User: The target is a Clostridia bacterium enzyme, [ribosomal protein bS18]-alanine N-acetyltransferase.

Its sequence is: MIQTVPFAPEHAVKAAALERICFSAPWSETELLASSALPNAIYISALCDGEFSGYAGMYTVQDEGEINNIAVFPDLRRRGVGGALVRALCDAGRAAGLRRLTLEVRASNGAALSLYEKNGFYRVGLRRGYYTAPKEDAVLLDKDL

The starting 63-residue minibinder is: MKLTPDELLARFRAEMTETFDQAGMDIDAFLAELRRQSPSPDPRALRRDFLRLFIKTYAGTRH

In silico complex, binder last:
């Protein structure tokens, strides 16, 4: 069973471990705690059979949010955890009065593009050379809430 | 009825002062940079550019 809950301080240790698995420059436990506590932050944790399995976060201004990150332990990615996190961010955004969520995805990241498109996001543009290291275009995705 | 860019920037300042204080970021410098990078009068584009610049700046200040 996949459940989503607000990101809480007790999730930060495992979220930092997840960062170390997924990224060459991972956020620390302290950084995750500070980032998730900002007044305009909305962070969600996923629990799979009661076990922390991933998280996602976004930042808001006015009636809009931008998804900052979504991360799932690799061995749990095929179990629908990513989709549950995306839907929970949408639900939290609606509850907060947001009208739109937006994000950028590397053009080569077909898995992320598929995940968001299956959850009602649509392509609104392309920013050439947006990413560095390596240089790559960004696909811009929006969802109206 | 649509907000002008200056009206929207004033709302960003009013809304975001506490967040920027907690994030250790200078809101006046940030809004000036936003205006330079995002010249569009379109409020939707300006909000999106605000969030992108916020995430880029904040992540850069936090490692």
């Amino acid at each position: 069973m996949i459940q989503t809950v607000p990101f809480a301080p007790e999730h930060a240790v495992k979220a930092a471990a997840l960062e170390r698995i997924c990224f060459s420059a991972p956020w620390s436990e302290t950084e995750l705690l500070a980032s998730s506590a900002l007044p305009n932050a909305i962070y969600i944790s996923a629990l799979c059979d009661g076990e922390f399995s991933g998280y996602a976060g976004m930042y808001t201004v006015q009636d809009e949010g931008e998804i900052n990150n979504i991360a799932v332990f690799p061995d749990l990615r095929r179990r629908g955890v990513g989709g549950a996190l995306v839907r929970a961010l949408c639900d939290a955004g609606r509850a907060a009065g947001l009208r739109r969520l937006t994000l950028e995805v590397r053009a080569s990241n077909g898995a992320a593009l598929s995940l968001y498109e299956k959850n009602g996001f649509y392509r609104v543009g392309l920013r050439r050379g947006y990413y560095t290291a390596p240089k790559e275009d960004a696909v811009l995705l929006d969802k109206d809430l | 009825m649509k907000l002008t860019p200056d009206e929207l920037l004033a709302r960003f300042r009013a809304e975001m002062t506490e967040t920027f204080d907690q994030a250790g970021m200078d809101i006046d410098a940030f809004l000036a940079e936003l205006r330079r990078q995002s010249p569009s009068p379109d409020p939707r584009a300006l909000r999106r550019d605000f969030l992108r610049l916020f995430i880029k700046t904040y992540a850069g200040t936090r490692h």

Where do they meet?

Expert: Binder helices 1 and 3 lie against the target's strands around Tyr59, Val61 and Glu66, and the loop carrying Leu38, Pro39 and Asn40. All structures and binding effects here are computed, not measured. Each trial modifies the parent sequence, meaning the best design so far.

User: The first trial is M16Q/Q22A, in helix 1. Met16 rests against target Asn40 and Val61, and Gln22 against Pro39. What happens?

Expert: Predicted affinity rises, and both swaps enter the parent sequence. Gln16 hydrogen-bonds to the target's Thr60 backbone, Ala22 only grazes the target, and binder Thr19 gains a bond to the Asn40 backbone. Satisfying backbone polar groups may help, though neither swap is tested alone.

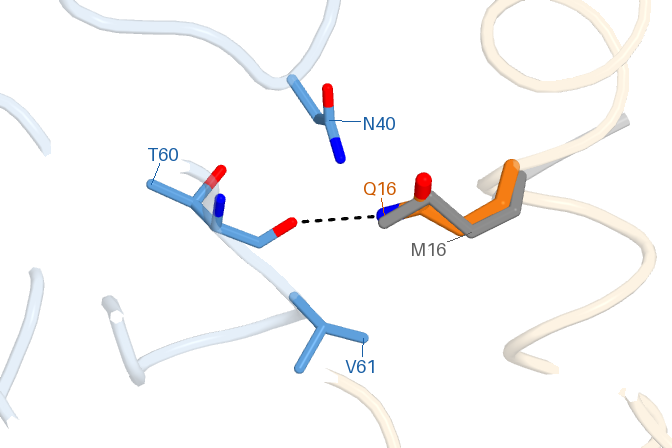
M16Q is shown with the old side chain gray, the new one orange, and target Asn40, Thr60 and Val61 blue. Only one of the repeated predictions is pictured each time, with dashes for its possible hydrogen bonds; the text counts only contacts that most of the models share.

User: What about E18K/L51F? Glu18 touches target Pro39, while Leu51 in helix 3 nestles against target residues Tyr59 to Val61 and Glu64 to Glu66.

Expert: It ranks far worse, with no reliable binding arrangement. Phenylalanine may be too bulky for leucine's niche, but the charge reversal could also contribute.

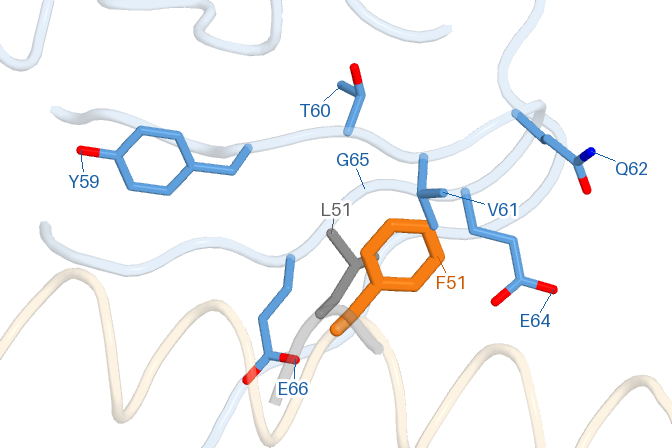
L51F is overlaid on the parent pose near target Tyr59, Val61 and Glu66.

User: In helix 1, Phe12 contacts target Val61 and Gln62, and Glu15 hydrogen-bonds to that glutamine. How does F12W/E15Q fare?

Expert: Predicted affinity falls sharply, and the binder's placement becomes uncertain. The larger ring may crowd the target, or the amide may replace the carboxylate poorly.

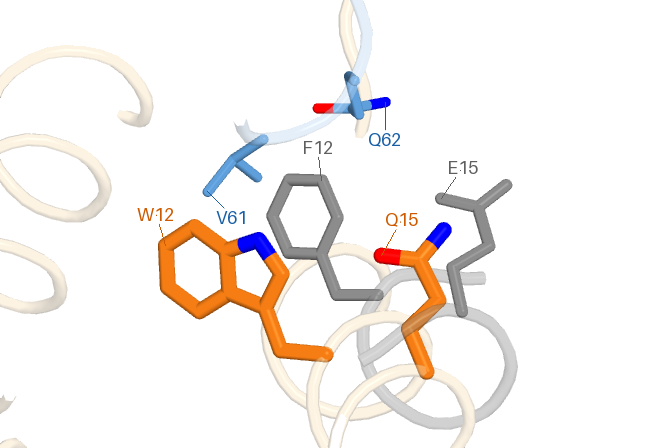
F12W/E15Q appears beside target Val61 and Gln62.

User: L51W/R62Q changes the leucine on the target's strands and Arg62 in the binder's tail, which forms a salt bridge with target Glu19 and leans on Trp27. What follows?

Expert: The variant scores far below the parent sequence and has no dependable pose. A second aromatic replacement for Leu51 fits the idea of limited room, although losing the tail's charge could matter too.

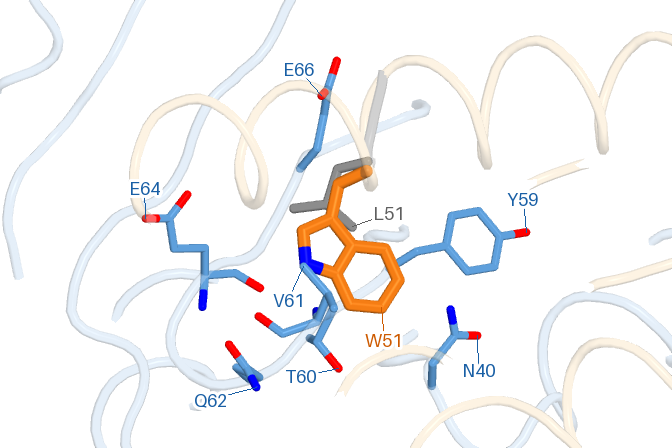
L51W is superimposed on the parent pose by target Tyr59, Val61 and Glu64.

User: And L8T/F54V/H63A? Leu8 in helix 1 grazes target Gln62, Phe54 in helix 3 meets target Tyr59, and terminal His63 touches target Asn68 and Asn69, bonding to the former's backbone.

Expert: Together they are predicted to be very harmful. No trustworthy complex emerges, so reduced packing on target Tyr59 is only one possible cause.

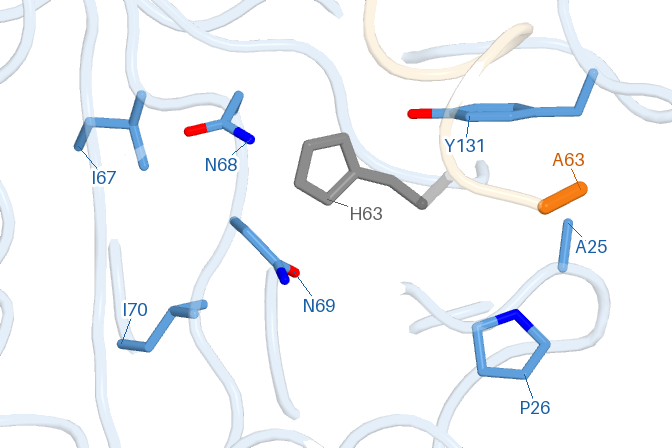
H63A is overlaid on the parent pose near target Asn68, Asn69 and Tyr131.

User: T61P/H63N replaces that same histidine and the tail's Thr61, which lies against target Tyr131. How does it rank?

Expert: It ranks better and becomes the parent sequence. Pro61 makes no consistent contact, and Asn63 merely brushes target Asn68, Arg106 and Tyr131. The contacts do not explain the gain, though proline might usefully stiffen the tail.

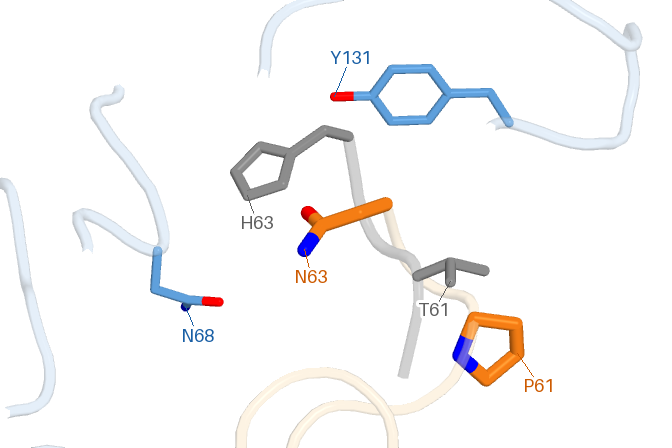
T61P/H63N appears near target Asn68 and Tyr131, with the old binder laid onto the new pose.

User: Consider E15S/R47K/A59R. Glu15 bonds to target Gln62. In helix 3, Arg47 pairs with target Asp63 and touches Val61, Gln62 and Glu64, while Ala59 meets target Trp27.

Expert: Predicted affinity decreases greatly, leaving no credible pose. Serine may be too short to reach target Gln62, or arginine too large beside Trp27.

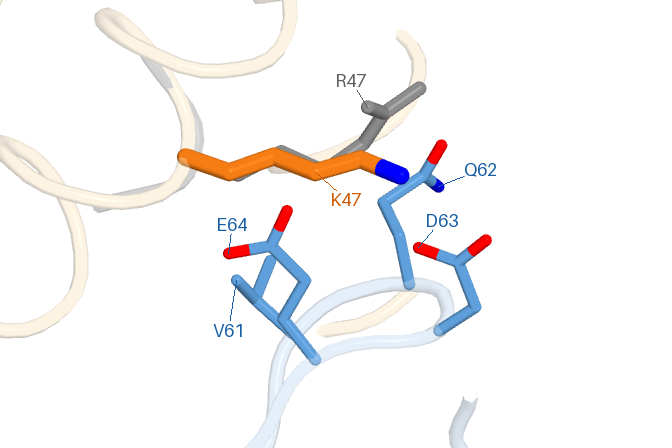
R47K is superimposed on the parent pose beside target Gln62, Asp63 and Glu64.

User: What does R52S/I55D do in helix 3? Arg52 forms a salt bridge with target Glu104 but also touches the like-charged Arg127. Ile55 sits against target Tyr59, Glu66 and Asn68.

Expert: This pair ranks much worse. Ser52 hydrogen-bonds to target Tyr130, Asp55 scarcely reaches Asn68, and binder Ala23 and Tyr58 lose, respectively, packing on target Leu38 and a bond to Ser35. Aspartate probably sacrifices hydrophobic packing while bringing negative charge toward target Glu66.

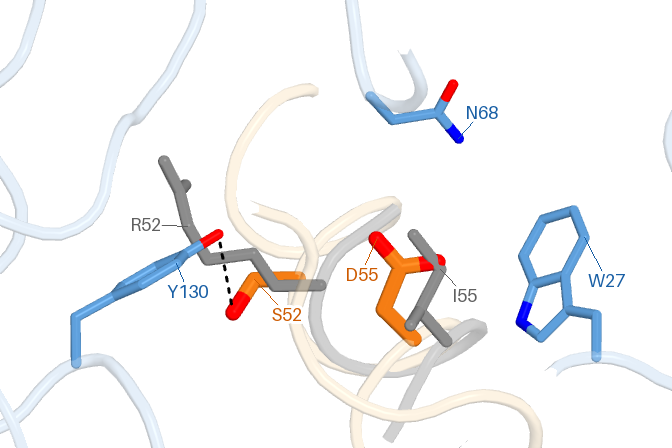
R52S/I55D appears with target Trp27, Asn68 and Tyr130, with the old binder laid onto the new pose.

User: R47L/F54L/Y58E also alters helix 3. Arg47 pairs with target Asp63, Phe54 touches target Tyr59, and Tyr58 bonds to target Ser35 while contacting Leu38 and Tyr59. What is the result?

Expert: Predicted affinity falls steeply, and the binder cannot be placed reliably. Removing a salt bridge and both aromatic rings plausibly strips away too much support.

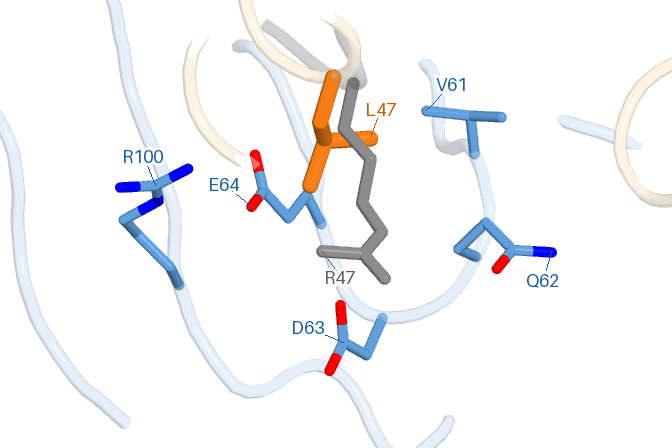
R47L is overlaid on the parent pose near target Gln62, Asp63 and Glu64.

User: How about F12M/R48E? Phe12 covers target Val61 and Gln62. Arg48 in helix 3 bonds to target Thr102 and pairs with Asp142, close to Arg100.

Expert: It scores far below the parent sequence, without a convincing pose. Glutamate may be repelled by target Asp142, and methionine may pack less well than the ring.

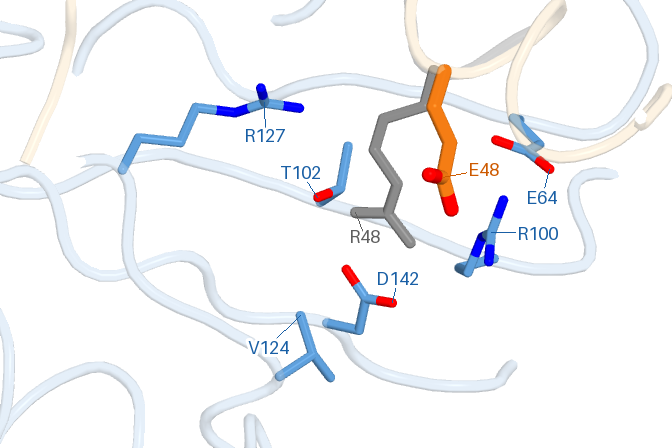
R48E is superimposed on the parent pose among target Arg100, Thr102 and Asp142.

User: Take R47K/D49N/R52A, in helix 3. Arg47 pairs with target Asp63, Asp49 skims target Arg127, and Arg52 contacts both target Glu104 and Arg127.

Expert: Predicted affinity increases, and all three swaps are carried forward. Lys47 keeps the salt bridge, Asn49 has no lasting contact, and Ala52 hardly reaches the target. Binder Leu8, Arg48 and Pro61 gain packing on target Gln62, Leu140 and Tyr131, respectively. Relieving repulsion from target Arg127 may outweigh losing the Glu104 bridge. R47K also now looks an unlikely cause of the E15S/R47K/A59R result.

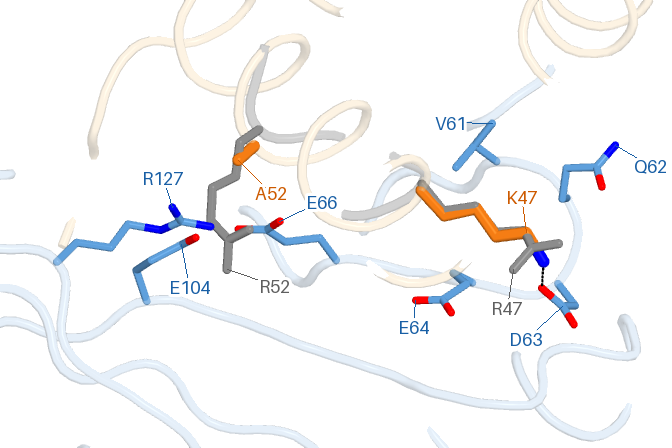
R47K/R52A is shown with target Asp63, Glu104 and Arg127.

User: And R11K/R62K? Arg11 in helix 1 grazes target Gln62, while Arg62 pairs with target Glu19 and lies against Phe23 and Trp27.

Expert: The design ranks far worse. Lys11 contacts target Gln62, but binder Leu8 and Lys47 stop packing there, and Lys62 shifts to target Asn68 and Asn69. Arginine's flat, charged end may suit the acidic and aromatic patch better than lysine's does.

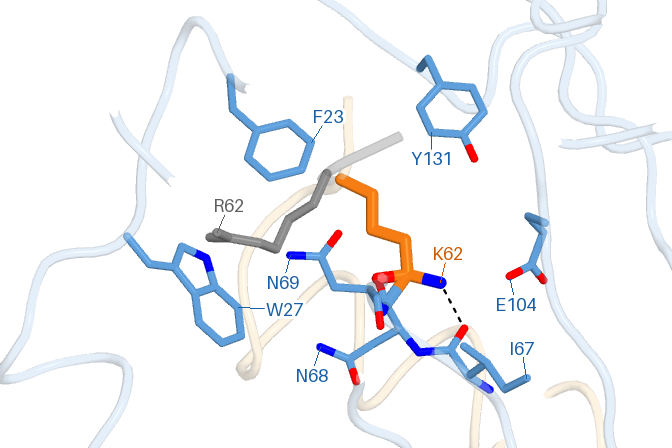
R62K appears among target Phe23, Trp27, Asn68 and Asn69.

User: In helix 1, Glu15 bonds to target Gln62 and Ala23 touches target Leu38. What comes of E15F/A23P?

Expert: It is predicted to be strongly harmful, with the binding arrangement unresolved. Phenylalanine cannot make the side-chain hydrogen bond, and proline may distort the helix.

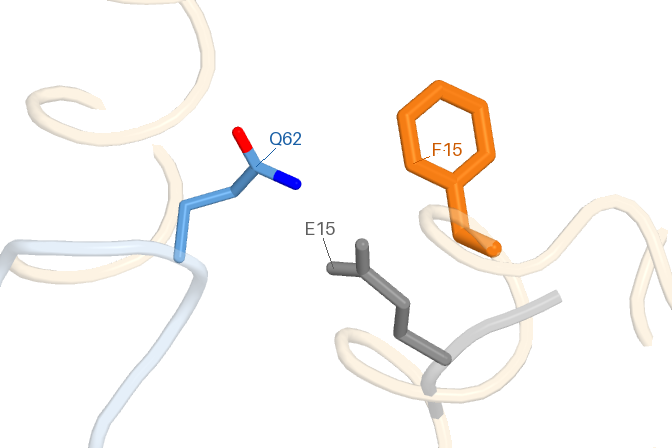
E15F is overlaid on the parent pose beside target Gln62.

User: What about E18F/I55S? Glu18 rests on target Pro39, and Ile55 on target Tyr59, Glu66 and Asn68.

Expert: Predicted affinity decreases sharply, and no reliable pose remains. As with aspartate, a small polar replacement for Ile55 probably gives up packing, although E18F may share responsibility.

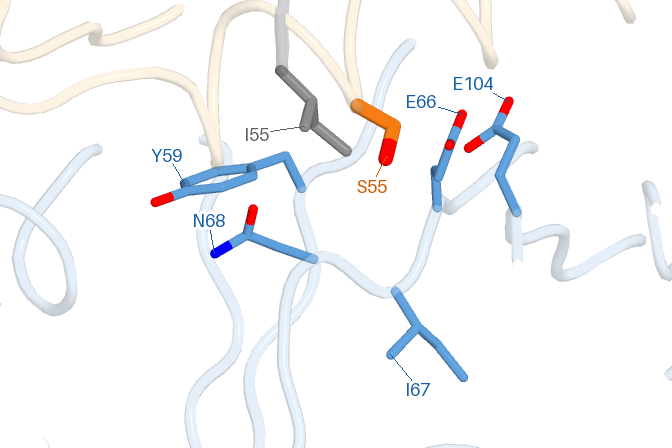
I55S is superimposed on the parent pose by target Tyr59, Glu66 and Asn68.

User: In helix 3, Arg44 bonds through its backbone to target Arg100, and Lys47 pairs with target Asp63. How does R44H/K47Y compare?

Expert: It scores below the parent sequence. His44 touches and hydrogen-bonds to target Arg100, while Tyr47 keeps the packing on target Gln62 and Glu64 but lacks the salt bridge. That missing charge pair is a plausible cause.

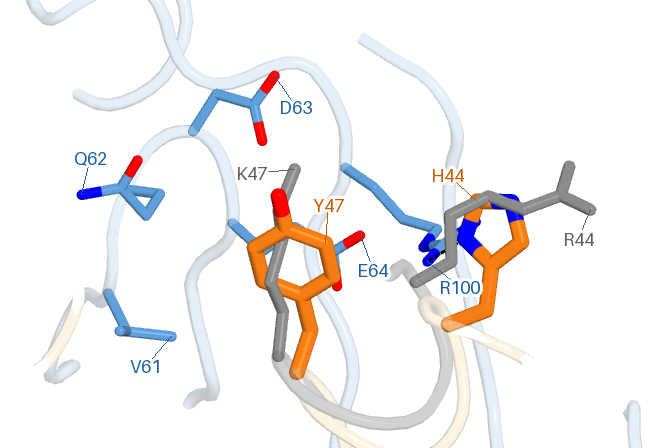
R44H/K47Y is shown with target Gln62, Asp63, Glu64 and Arg100.

User: Consider T19S/R62I. Thr19 in helix 1 contacts target Leu38 and Asn40, bonding to the latter's backbone, and Arg62 engages target Glu19, Phe23 and Trp27.

Expert: This ranks much worse and yields no dependable complex. Isoleucine cannot form the salt bridge, and serine lacks threonine's methyl group for packing, so either could contribute.

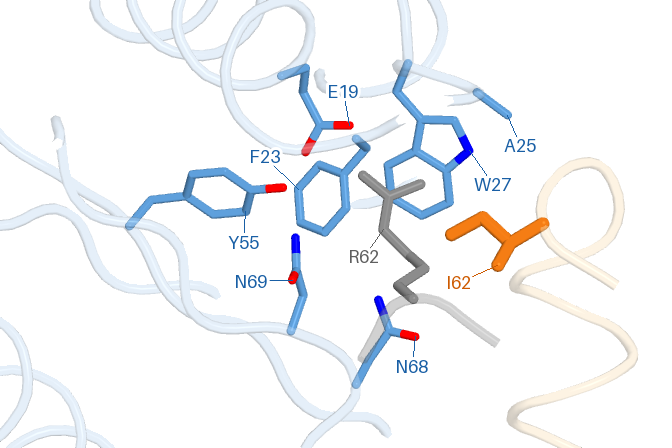
R62I is overlaid on the parent pose near target Glu19, Phe23 and Trp27.

User: How does E15K/T19R/I55L fare? Glu15 bonds to target Gln62, Thr19 to the target's Asn40 backbone, and Ile55 lies against target Tyr59, Glu66 and Asn68.

Expert: Predicted affinity falls a long way, and the pose is uncertain. Long cationic side chains may disrupt helix 1's hydrogen bonds, while leucine's own effect cannot be separated out.

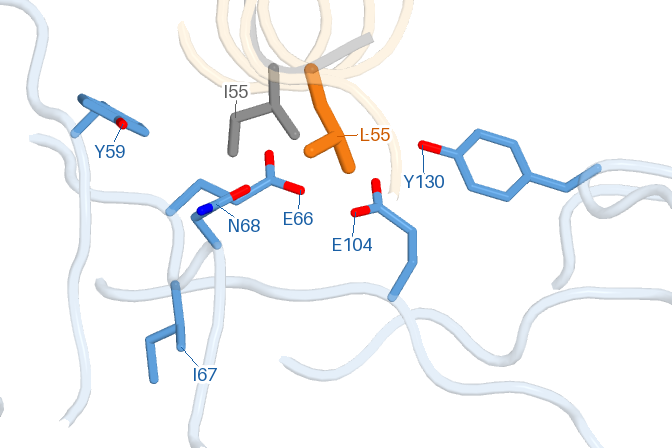
I55L is superimposed on the parent pose beside target Tyr59, Glu66 and Asn68.

User: Which design ranks best overall?

Expert: The one carrying M16Q/Q22A/R47K/D49N/R52A/T61P/H63N, which ranks far better than the start and has a confidently predicted interface.

Its sequence is: MKLTPDELLARFRAEQTETFDAAGMDIDAFLAELRRQSPSPDPRALKRNFLALFIKTYAGPRN

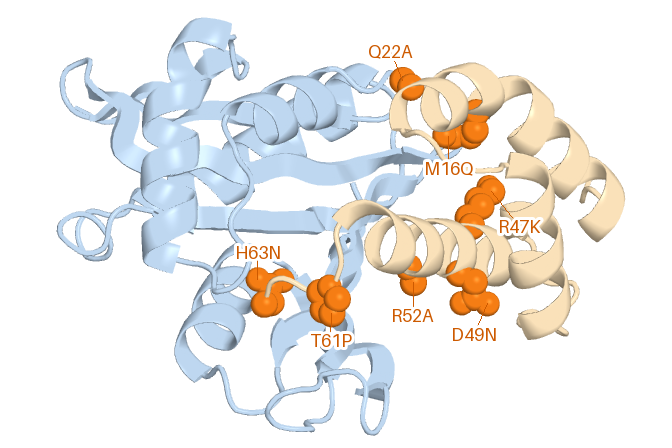
The final complex shows the target in pale blue and the binder in pale orange, with side chains changed from the start as orange spheres.

User: What does this target want from a binder?

Expert: The predictions favor a hydrophobic center against the target's strands around Tyr59 and Val61, supplied by aliphatic Leu51 and Ile55 and aromatic Phe12, Phe50, Phe54 and Tyr58. Beside it, they favor hydrogen bonds from binder Glu15, Gln16 and Thr19 to target Gln62, Thr60 and Asn40. Positive Lys47, Arg48 and Arg62 meet target Asp63, Asp142 and Glu19, respectively, while small, neutral Ala52 appears to suit the area near target Arg127.

They disfavor designs with aromatic bulk at binder position 51, small polar residues at 55, an acid at 48, proline at 23, no positive charge at 47, or replacements for Glu15 or Arg62. Because every trial combines swaps, each preference remains an inference.